# Fitting a minibinder to a metal-dependent phosphohydrolase

A tryptophan sits in a loop of our target, a metal-dependent phosphohydrolase from Cellvibrionales, as part of a site rich in aromatic rings and charged side chains. Facing it is a 67-residue, three-helix minibinder.

The target reads: MQHLAAKDIMKNGVLFAYEGWSIKYLGEFFRKHKITGAPVVASDHTLVGAVSVTDVFNFENADREHKLAKLKDYYQEAYALDFHAKDLENWSLSAEESCTVHQIMNPEVISVAPEVTVKEVCRTMVANGIHRVFVEKDGQVAGVISSSDILSLIAES

The starting binder reads: PSKLAEQVEDEEDFELALKEYDDQVKTFEQAAGLAKGNPEAKKKLEKAAEELKEEKEGLEEWWKKNN

This is the structural model for those sequences.
């Protein structure tokens, strides 16, 4: 137990979201795969954030003005394009589907190196008030550890 | 393979990914239409739409080969 590392207990094969995905697609992805959250990666698989069903829900229930402001910010930041309000009024119903995972994700990712002990994983969870932590190697997701995984390991020991 | 194809496990995943490509293409084409007076932004948006069409074709070819 006390000599186990994060890499020894982590779950592999982590499903991840790309930061460029639409929020609509992310919601369908969560529903289809029956998951409540995912790490977010850039196109080169660099870990850039985390996103959850709560983030999707909060976006979907935000008012139209909030959603359009996020869309405007995206095009200004990505393309130096400044939309006027009248342009957005004529936008198709897919405008809300155009907002991306990047815009709703938490960019402050909590992760541990593969070599850290299970004790350190637990300390990270407690210190940050979280129940899931990603294992990151060379900027990329190697796995995930939940508090339930650790409890199961203890229960079986 | 394309980014969406990396996590396509079954036909439902495939159909969802195809729809996402179509929706993103429409979004970039629509944005390019609004980029009048900014030729650099318009060109970047048109390129983004073209790249997504190519990725979609790659996904379709991959799916046919493996199914």
């Amino acid at each position: 137990m006390q000599h186990l590392a994060a890499k020894d207990i982590m779950k592999n094969g982590v499903l991840f979201a790309y930061e460029g995905w639409s929020i609509k697609y992310l919601g369908e992805f969560f529903r289809k795969h029956k998951i409540t959250g995912a790490p977010v990666v850039a196109s080169d698989h660099t870990l850039v954030g985390a996103v959850s069903v709560t983030d999707v829900f909060n976006f979907e229930n935000a008012d139209r003005e909030h959603k359009l402001a996020k869309l405007k910010d995206y095009y200004q930041e990505a393309y130096a394009l400044d939309f006027h309000a009248k342009d957005l009024e004529n936008w198709s119903l897919s405008a809300e589907e155009s907002c991306t995972v990047h815009q709703i994700m938490n960019p402050e990712v909590i992760s541990v190196a593969p070599e850290v002990t299970v004790k350190e994983v637990c300390r990270t969870m407690v210190a940050n008030g979280i129940h899931r932590v990603f294992v990151e190697k060379d900027g990329q997701v190697a796995g995930v550890i939940s508090s339930s995984d650790i409890l199961s390991l203890i229960a079986e020991s | 393979p394309s980014k969406l194809a990396e996590q396509v496990e079954d036909e439902e995943d495939f159909e969802l990914a195809l729809k996402e490509y179509d929706d993103q293409v429409k979004t970039f084409e629509q944005a390019a239409g609004l980029a009048k007076g900014n030729p650099e932004a318009k060109k970047k948006l048109e390129k983004a739409a073209e790249e997504l069409k190519e990725e979609k074709e790659g996904l379709e070819e991959w799916w046919k080969k493996n199914n």

Every structure and binding outcome here is computed, and none is measured. Each variant makes substitutions in the current lead, the best binder so far, and is compared with it.

## 1. Positions 1, 7 and 33

With proline 1 to methionine, glutamine 7 to asparagine and glycine 33 to glutamine in place, the binder is predicted to outperform the starting design. In helix 1, Asn7 trades contacts with the target's Leu15, Phe16 and Phe29 for one with Trp21. Met1 grazes the target and Gln33 makes no lasting contact, though it may steady helix 2. We cannot assign the credit, and all three carry forward.

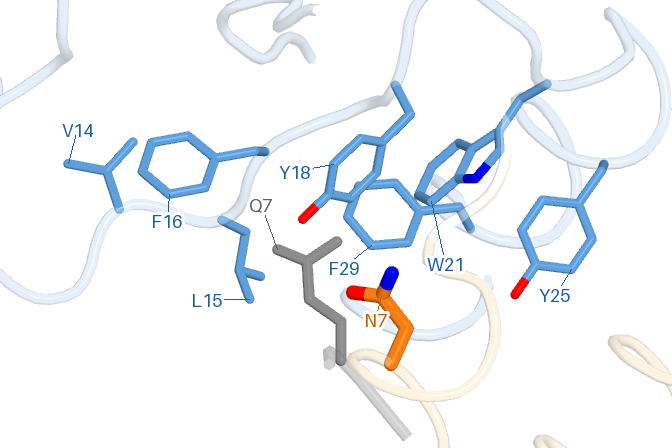
Glutamine 7 to asparagine, old side chain gray and new orange, with the target's Phe16, Trp21 and Phe29 in blue. Here and below, any dashes link polar atoms that lie close in one sampled model; the text follows the consensus of the predictions, so the two can differ.

## 2. Positions 20, 28 and 30

With glutamate 20 to lysine, phenylalanine 28 to histidine and glutamine 30 to phenylalanine, the binder is expected to bind far less avidly. Along helix 2, His28 adds a hydrogen bond to the target's Tyr79, but Lys20 and Phe30 forfeit those to its Ser22 and Ser92. Losing these polar anchors may be the cost.

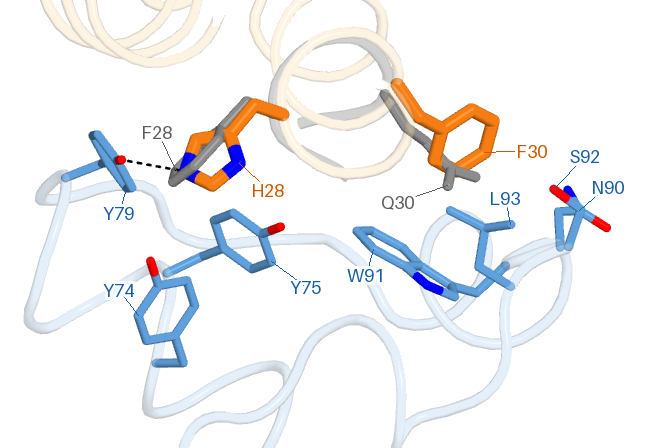
Glutamine 30 to phenylalanine and phenylalanine 28 to histidine, near the target's Trp91, Ser92 and Tyr79.

## 3. Positions 7 and 30

Asparagine 7 to glutamine with glutamine 30 to methionine weakens the predicted association. Gln7 recovers its original contacts. Met30 still lies against the target's Trp91 but cannot replace the amide's hydrogen bonds to Ser92, making it the likelier culprit.

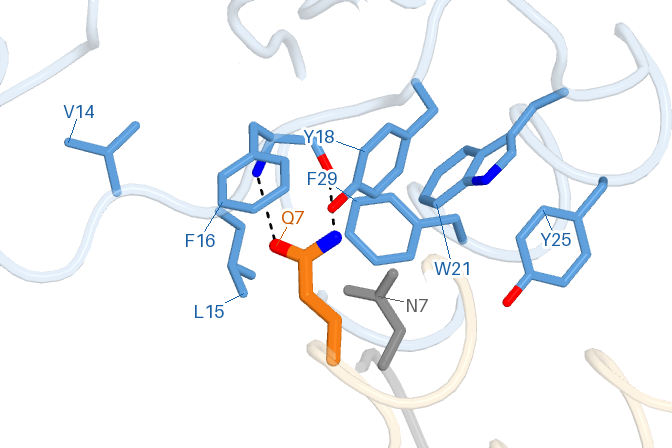
Asparagine 7 to glutamine, by the target's Leu15, Phe16 and Phe29.

## 4. Positions 9 and 26

Glutamate 9 to isoleucine with lysine 26 to methionine leaves the modelled hold much looser. Loop position 9 still brushes the target's His33, and position 26, in helix 2, still meets its Leu93. Two charges are gone, but the contacts do not explain the drop.

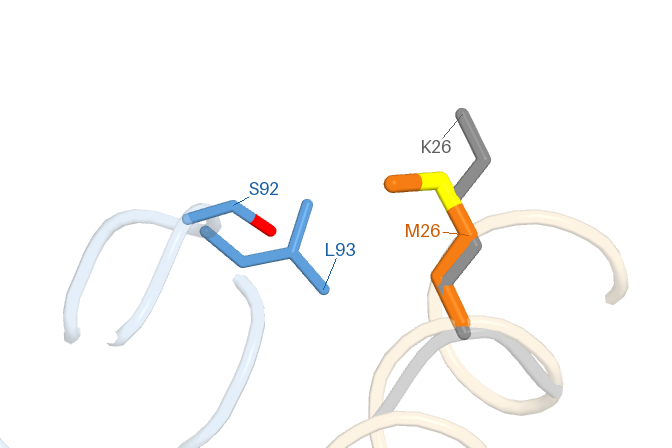
Lysine 26 to methionine, beside the target's Ser92 and Leu93.

## 5. Position 45

Carrying leucine 45 to tyrosine, the binder forms a far weaker predicted interaction. Leu45, in helix 3, nestles against the target's Tyr75 and Tyr79. Tyrosine keeps only Tyr75, and the binder's Phe28 also loses Tyr79, suggesting that the larger ring upsets this cluster.

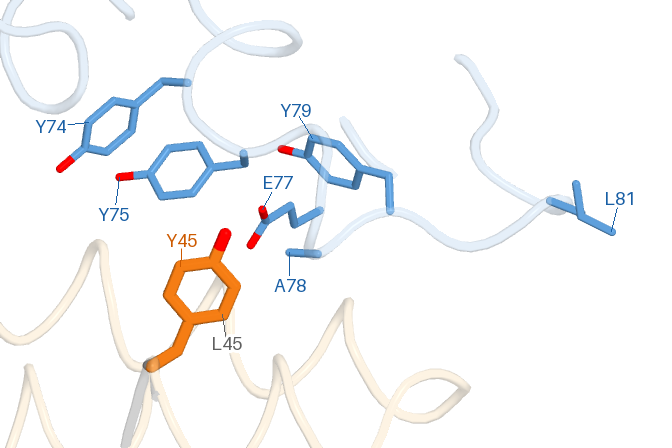
Leucine 45 to tyrosine, near the target's Tyr75 and Tyr79.

## 6. Positions 19 and 20

With lysine 19 to arginine and glutamate 20 to aspartate in place, the binder falls far below the current lead in the predictions. Arg19 loses the salt bridge to the target's Glu97. The shorter Asp20 still bonds to the target's Ser22 side chain but misses its backbone. Both charges are preserved, so geometry probably matters.

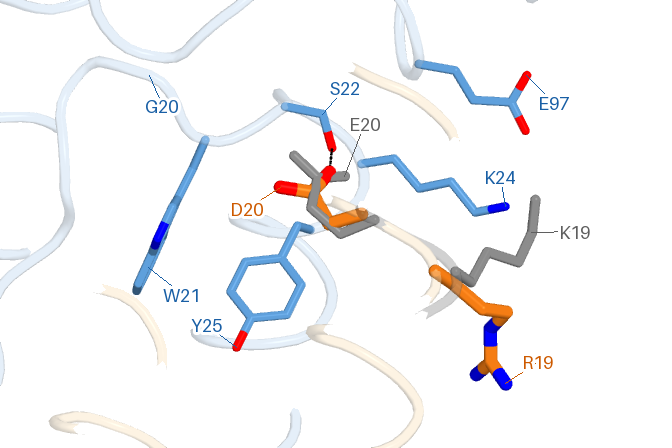
Glutamate 20 to aspartate and lysine 19 to arginine, by the target's Ser22 and Glu97.

## 7. Positions 16 and 24

With leucine 16 to methionine and glutamine 24 to serine, the binder is expected to bind much less avidly, and its placement becomes uncertain. In the current lead's helix 2, Leu16 rests against the target's Tyr25 and Glu28, while Gln24 skims the loop around its Trp21. Either substitution could be responsible.

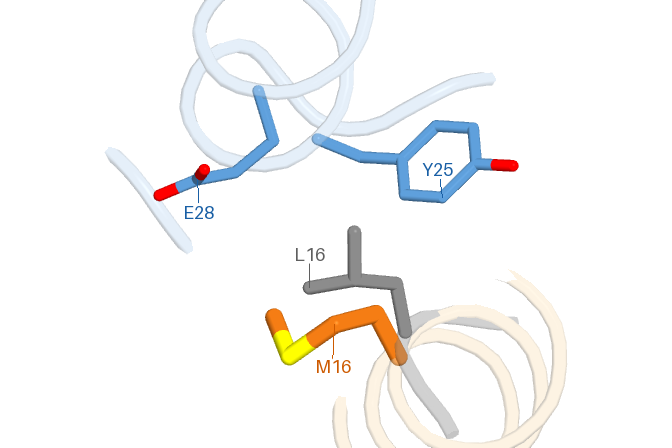
Leucine 16 to methionine, laid onto the earlier design's pose, by the target's Tyr25 and Glu28.

## 8. Positions 20 and 34

Glutamate 20 to aspartate with leucine 34 to valine greatly weakens the computed association, leaving no reliable binding mode. Leu34, late in helix 2, reaches the target's Phe83, Asp87 and Trp91. Both replacements are shorter and may fall short of their partners.

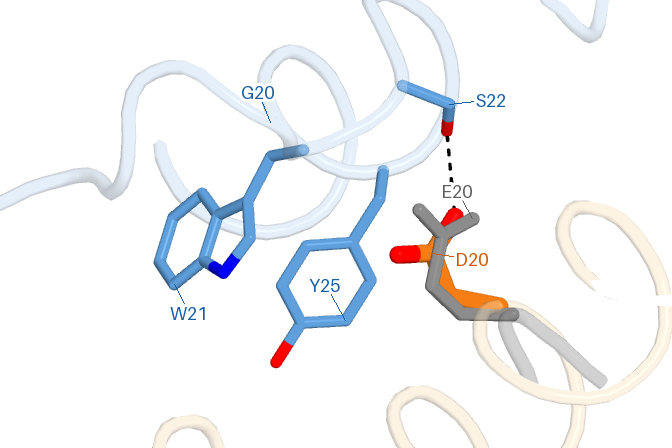
Glutamate 20 to aspartate, near the target's Ser22 and Tyr25.

## 9. Positions 10 and 41

Aspartate 10 to serine with alanine 41 to isoleucine leaves the predicted hold far looser and the docking in doubt. Serine cannot supply the loop's salt bridge to the target's Lys32, and isoleucine adds bulk where helix 3 grazes the target's Tyr79. Either might do the damage.

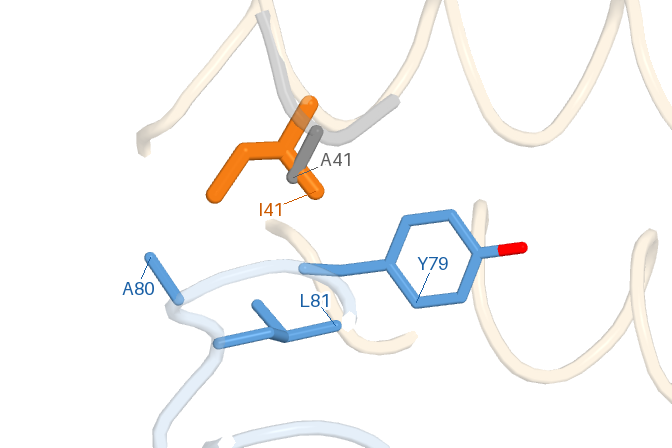
Alanine 41 to isoleucine, laid onto the earlier design's pose, by the target's Tyr79 and Leu81.

## 10. Positions 7, 20 and 28

Carrying asparagine 7 to serine, glutamate 20 to glutamine and phenylalanine 28 to glutamate, the binder forms a weaker modelled interaction. Ser7 and Glu28 gain hydrogen bonds to the target's Tyr25 and Tyr75, respectively. But Gln20 loses the bond to the target's Ser22 backbone, and the ring contact with Tyr79 disappears. The new bonds apparently do not compensate.

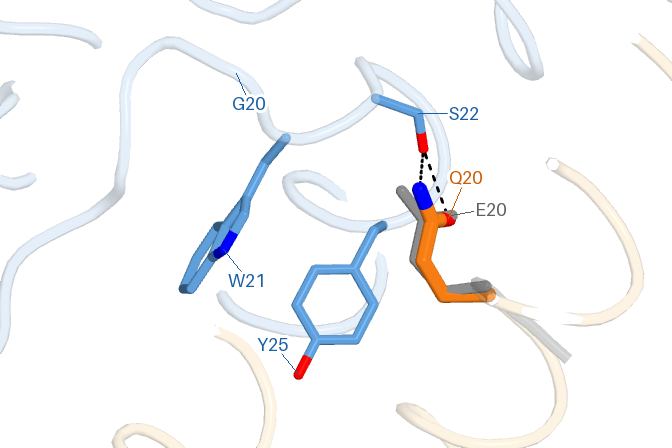
Glutamate 20 to glutamine, beside the target's Ser22 and Tyr25.

## 11. Position 19

With lysine 19 to phenylalanine in place, the binder is predicted to do far worse, with no trustworthy placement. Lys19 lies near the target's like-charged Lys24 but pairs with its Glu97. A nonpolar ring probably suits this charged patch poorly.

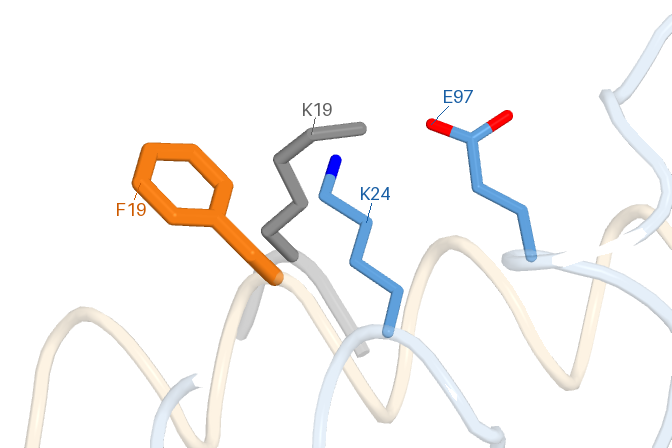
Lysine 19 to phenylalanine, near the target's Lys24 and Glu97.

## 12. Position 16

With leucine 16 to phenylalanine, the binder is expected to bind far less avidly, and the model cannot settle where it sits. Methionine here also accompanied a large loss, so the space by the target's Tyr25 and Glu28 may favor leucine's compact, branched shape.

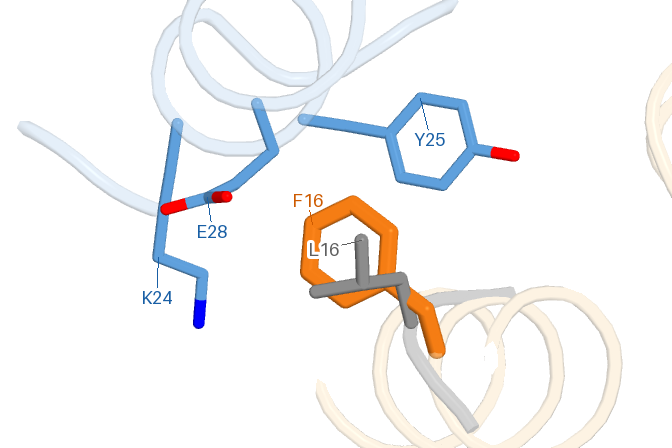
Leucine 16 to phenylalanine, by the target's Tyr25 and Glu28.

## 13. Positions 7 and 48

Asparagine 7 to glutamine with alanine 48 to lysine strengthens the predicted association. Gln7 again reaches the target's Leu15 and Phe29 and bonds to its Phe16 backbone, while the binder's Asp13 regains a hydrogen bond to the target's His33. Lys48, in helix 3, only brushes the target's Tyr79. Gln7 offers the more visible explanation, but it is not isolated, and both substitutions enter the current lead.

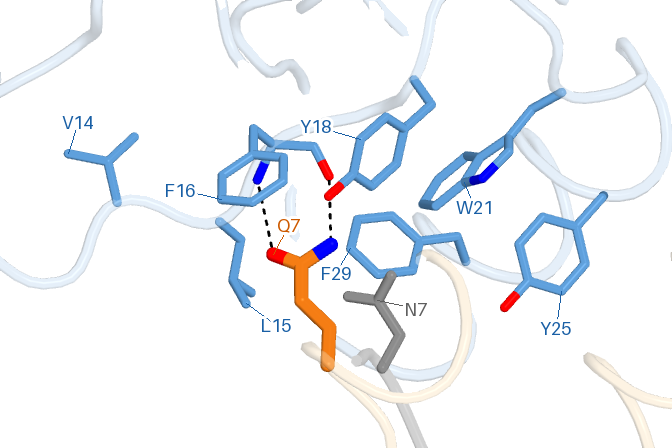
Asparagine 7 to glutamine, with the target's Leu15, Phe16, Trp21 and Phe29.

## 14. Positions 34 and 48

Leucine 34 to aspartate with lysine 48 to alanine leaves the computed hold much looser and the orientation unresolved. Aspartate would bring a charge against the target's Phe83 and Trp91, near the like-charged Asp87. That seems the likelier problem, since earlier leads tolerate Ala48.

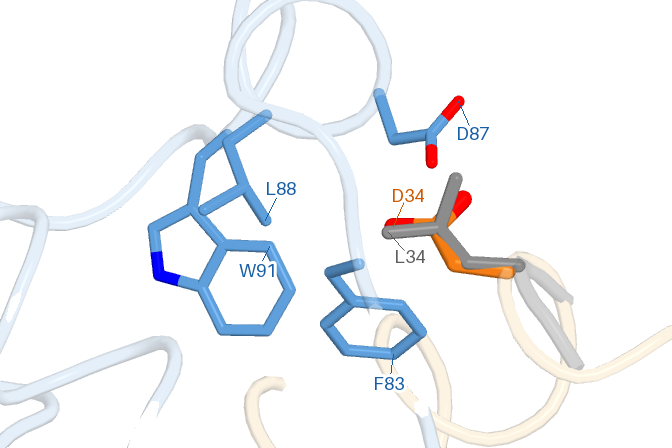
Leucine 34 to aspartate, laid onto the earlier design's pose, by the target's Phe83, Asp87 and Trp91.

## 15. Position 7

Carrying glutamine 7 to alanine, the binder forms a weaker predicted interaction. Alanine touches the target's Trp21 but gives up Leu15, Phe29 and the Phe16 backbone bond. This lone substitution suggests that glutamine's reach and amide are useful.

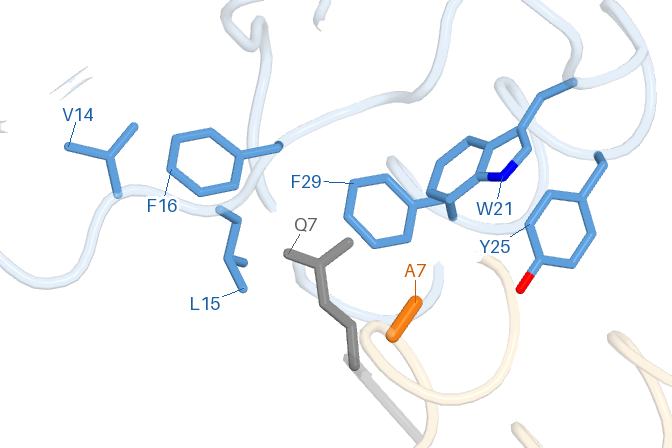
Glutamine 7 to alanine, near the target's Phe16, Trp21 and Phe29.

## 16. Position 23

With aspartate 23 to arginine in place, the binder is predicted to outperform the current lead by a wide margin. Asp23, midway along helix 2, sits near the target's like-charged Glu97. Arginine lies along the target's Lys24 and Glu97 and forms a salt bridge with its Glu28. Exchanging repulsion for attraction probably explains the gain, and Arg23 carries forward.

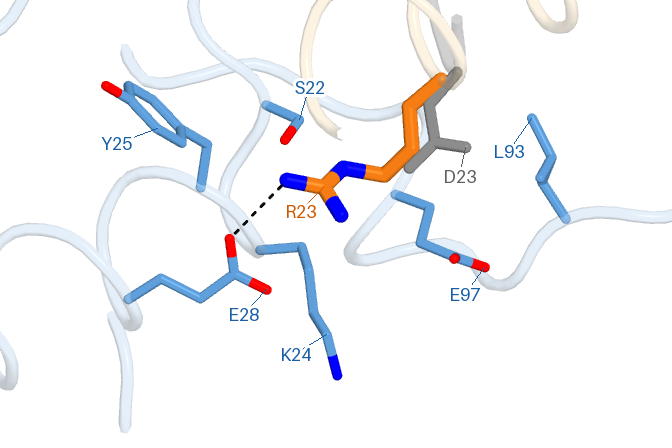
Aspartate 23 to arginine, among the target's Lys24, Glu28 and Glu97.

## 17. Positions 3 and 23

With lysine 3 to histidine and arginine 23 to histidine, the binder is expected to bind far less avidly. His3, in helix 1, adds a hydrogen bond to the target's Ser43 backbone, and His23 adds one to its Glu97. But the shorter, mostly neutral His23 loses the salt bridge to the target's Glu28, a plausible though unisolated cause.

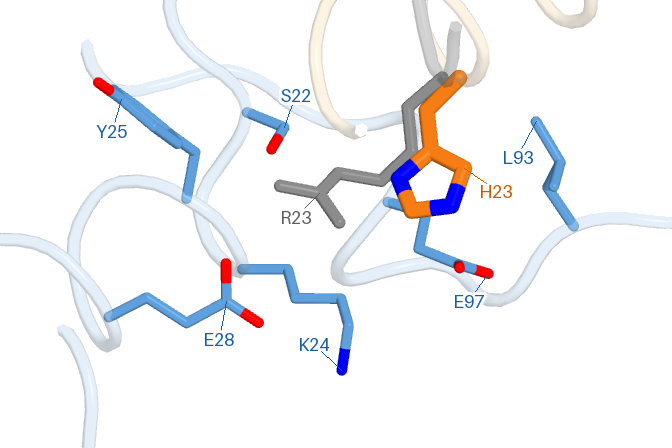
Arginine 23 to histidine, by the target's Lys24, Glu28 and Glu97.

## What this target wants

The best design is variant 16, predicted to bind far better than the start. It carries Met1, Arg23, Gln33 and Lys48, with the original Gln7 restored.

Its sequence reads: MSKLAEQVEDEEDFELALKEYDRQVKTFEQAAQLAKGNPEAKKKLEKKAEELKEEKEGLEEWWKKNN

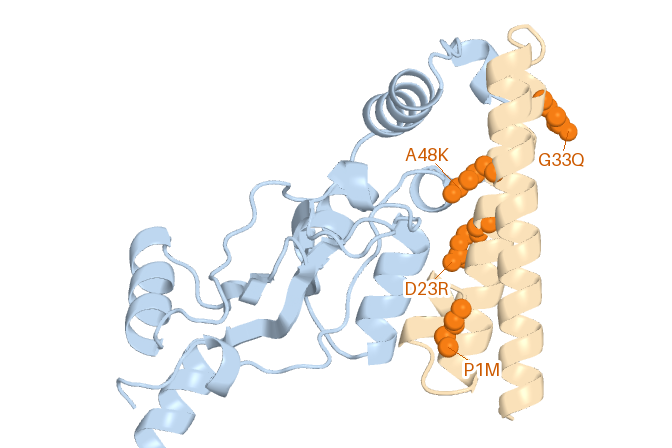
The final complex, target pale blue and binder pale orange, with side chains that differ from the start as orange spheres.

The predictions most clearly favor a long, positive side chain at binder position 23, between the target's Glu28 and Glu97. They also favor Lys19 near that patch, Gln7 reaching the target's Phe16 backbone, and leucines at 16 and 45 against target tyrosines.

Combined substitutions give softer support for Leu34 and Phe28 against the target's aromatic rings, and for Glu20, Gln30 and Asp10 as partners for its Ser22, Ser92 and Lys32, respectively.

The predictions disfavor an acid at binder position 23, aromatic rings at 16, 19 or 45, and, more tentatively, shorter side chains at 20 or 34. Here, a new hydrogen bond seems a poor trade for an established contact.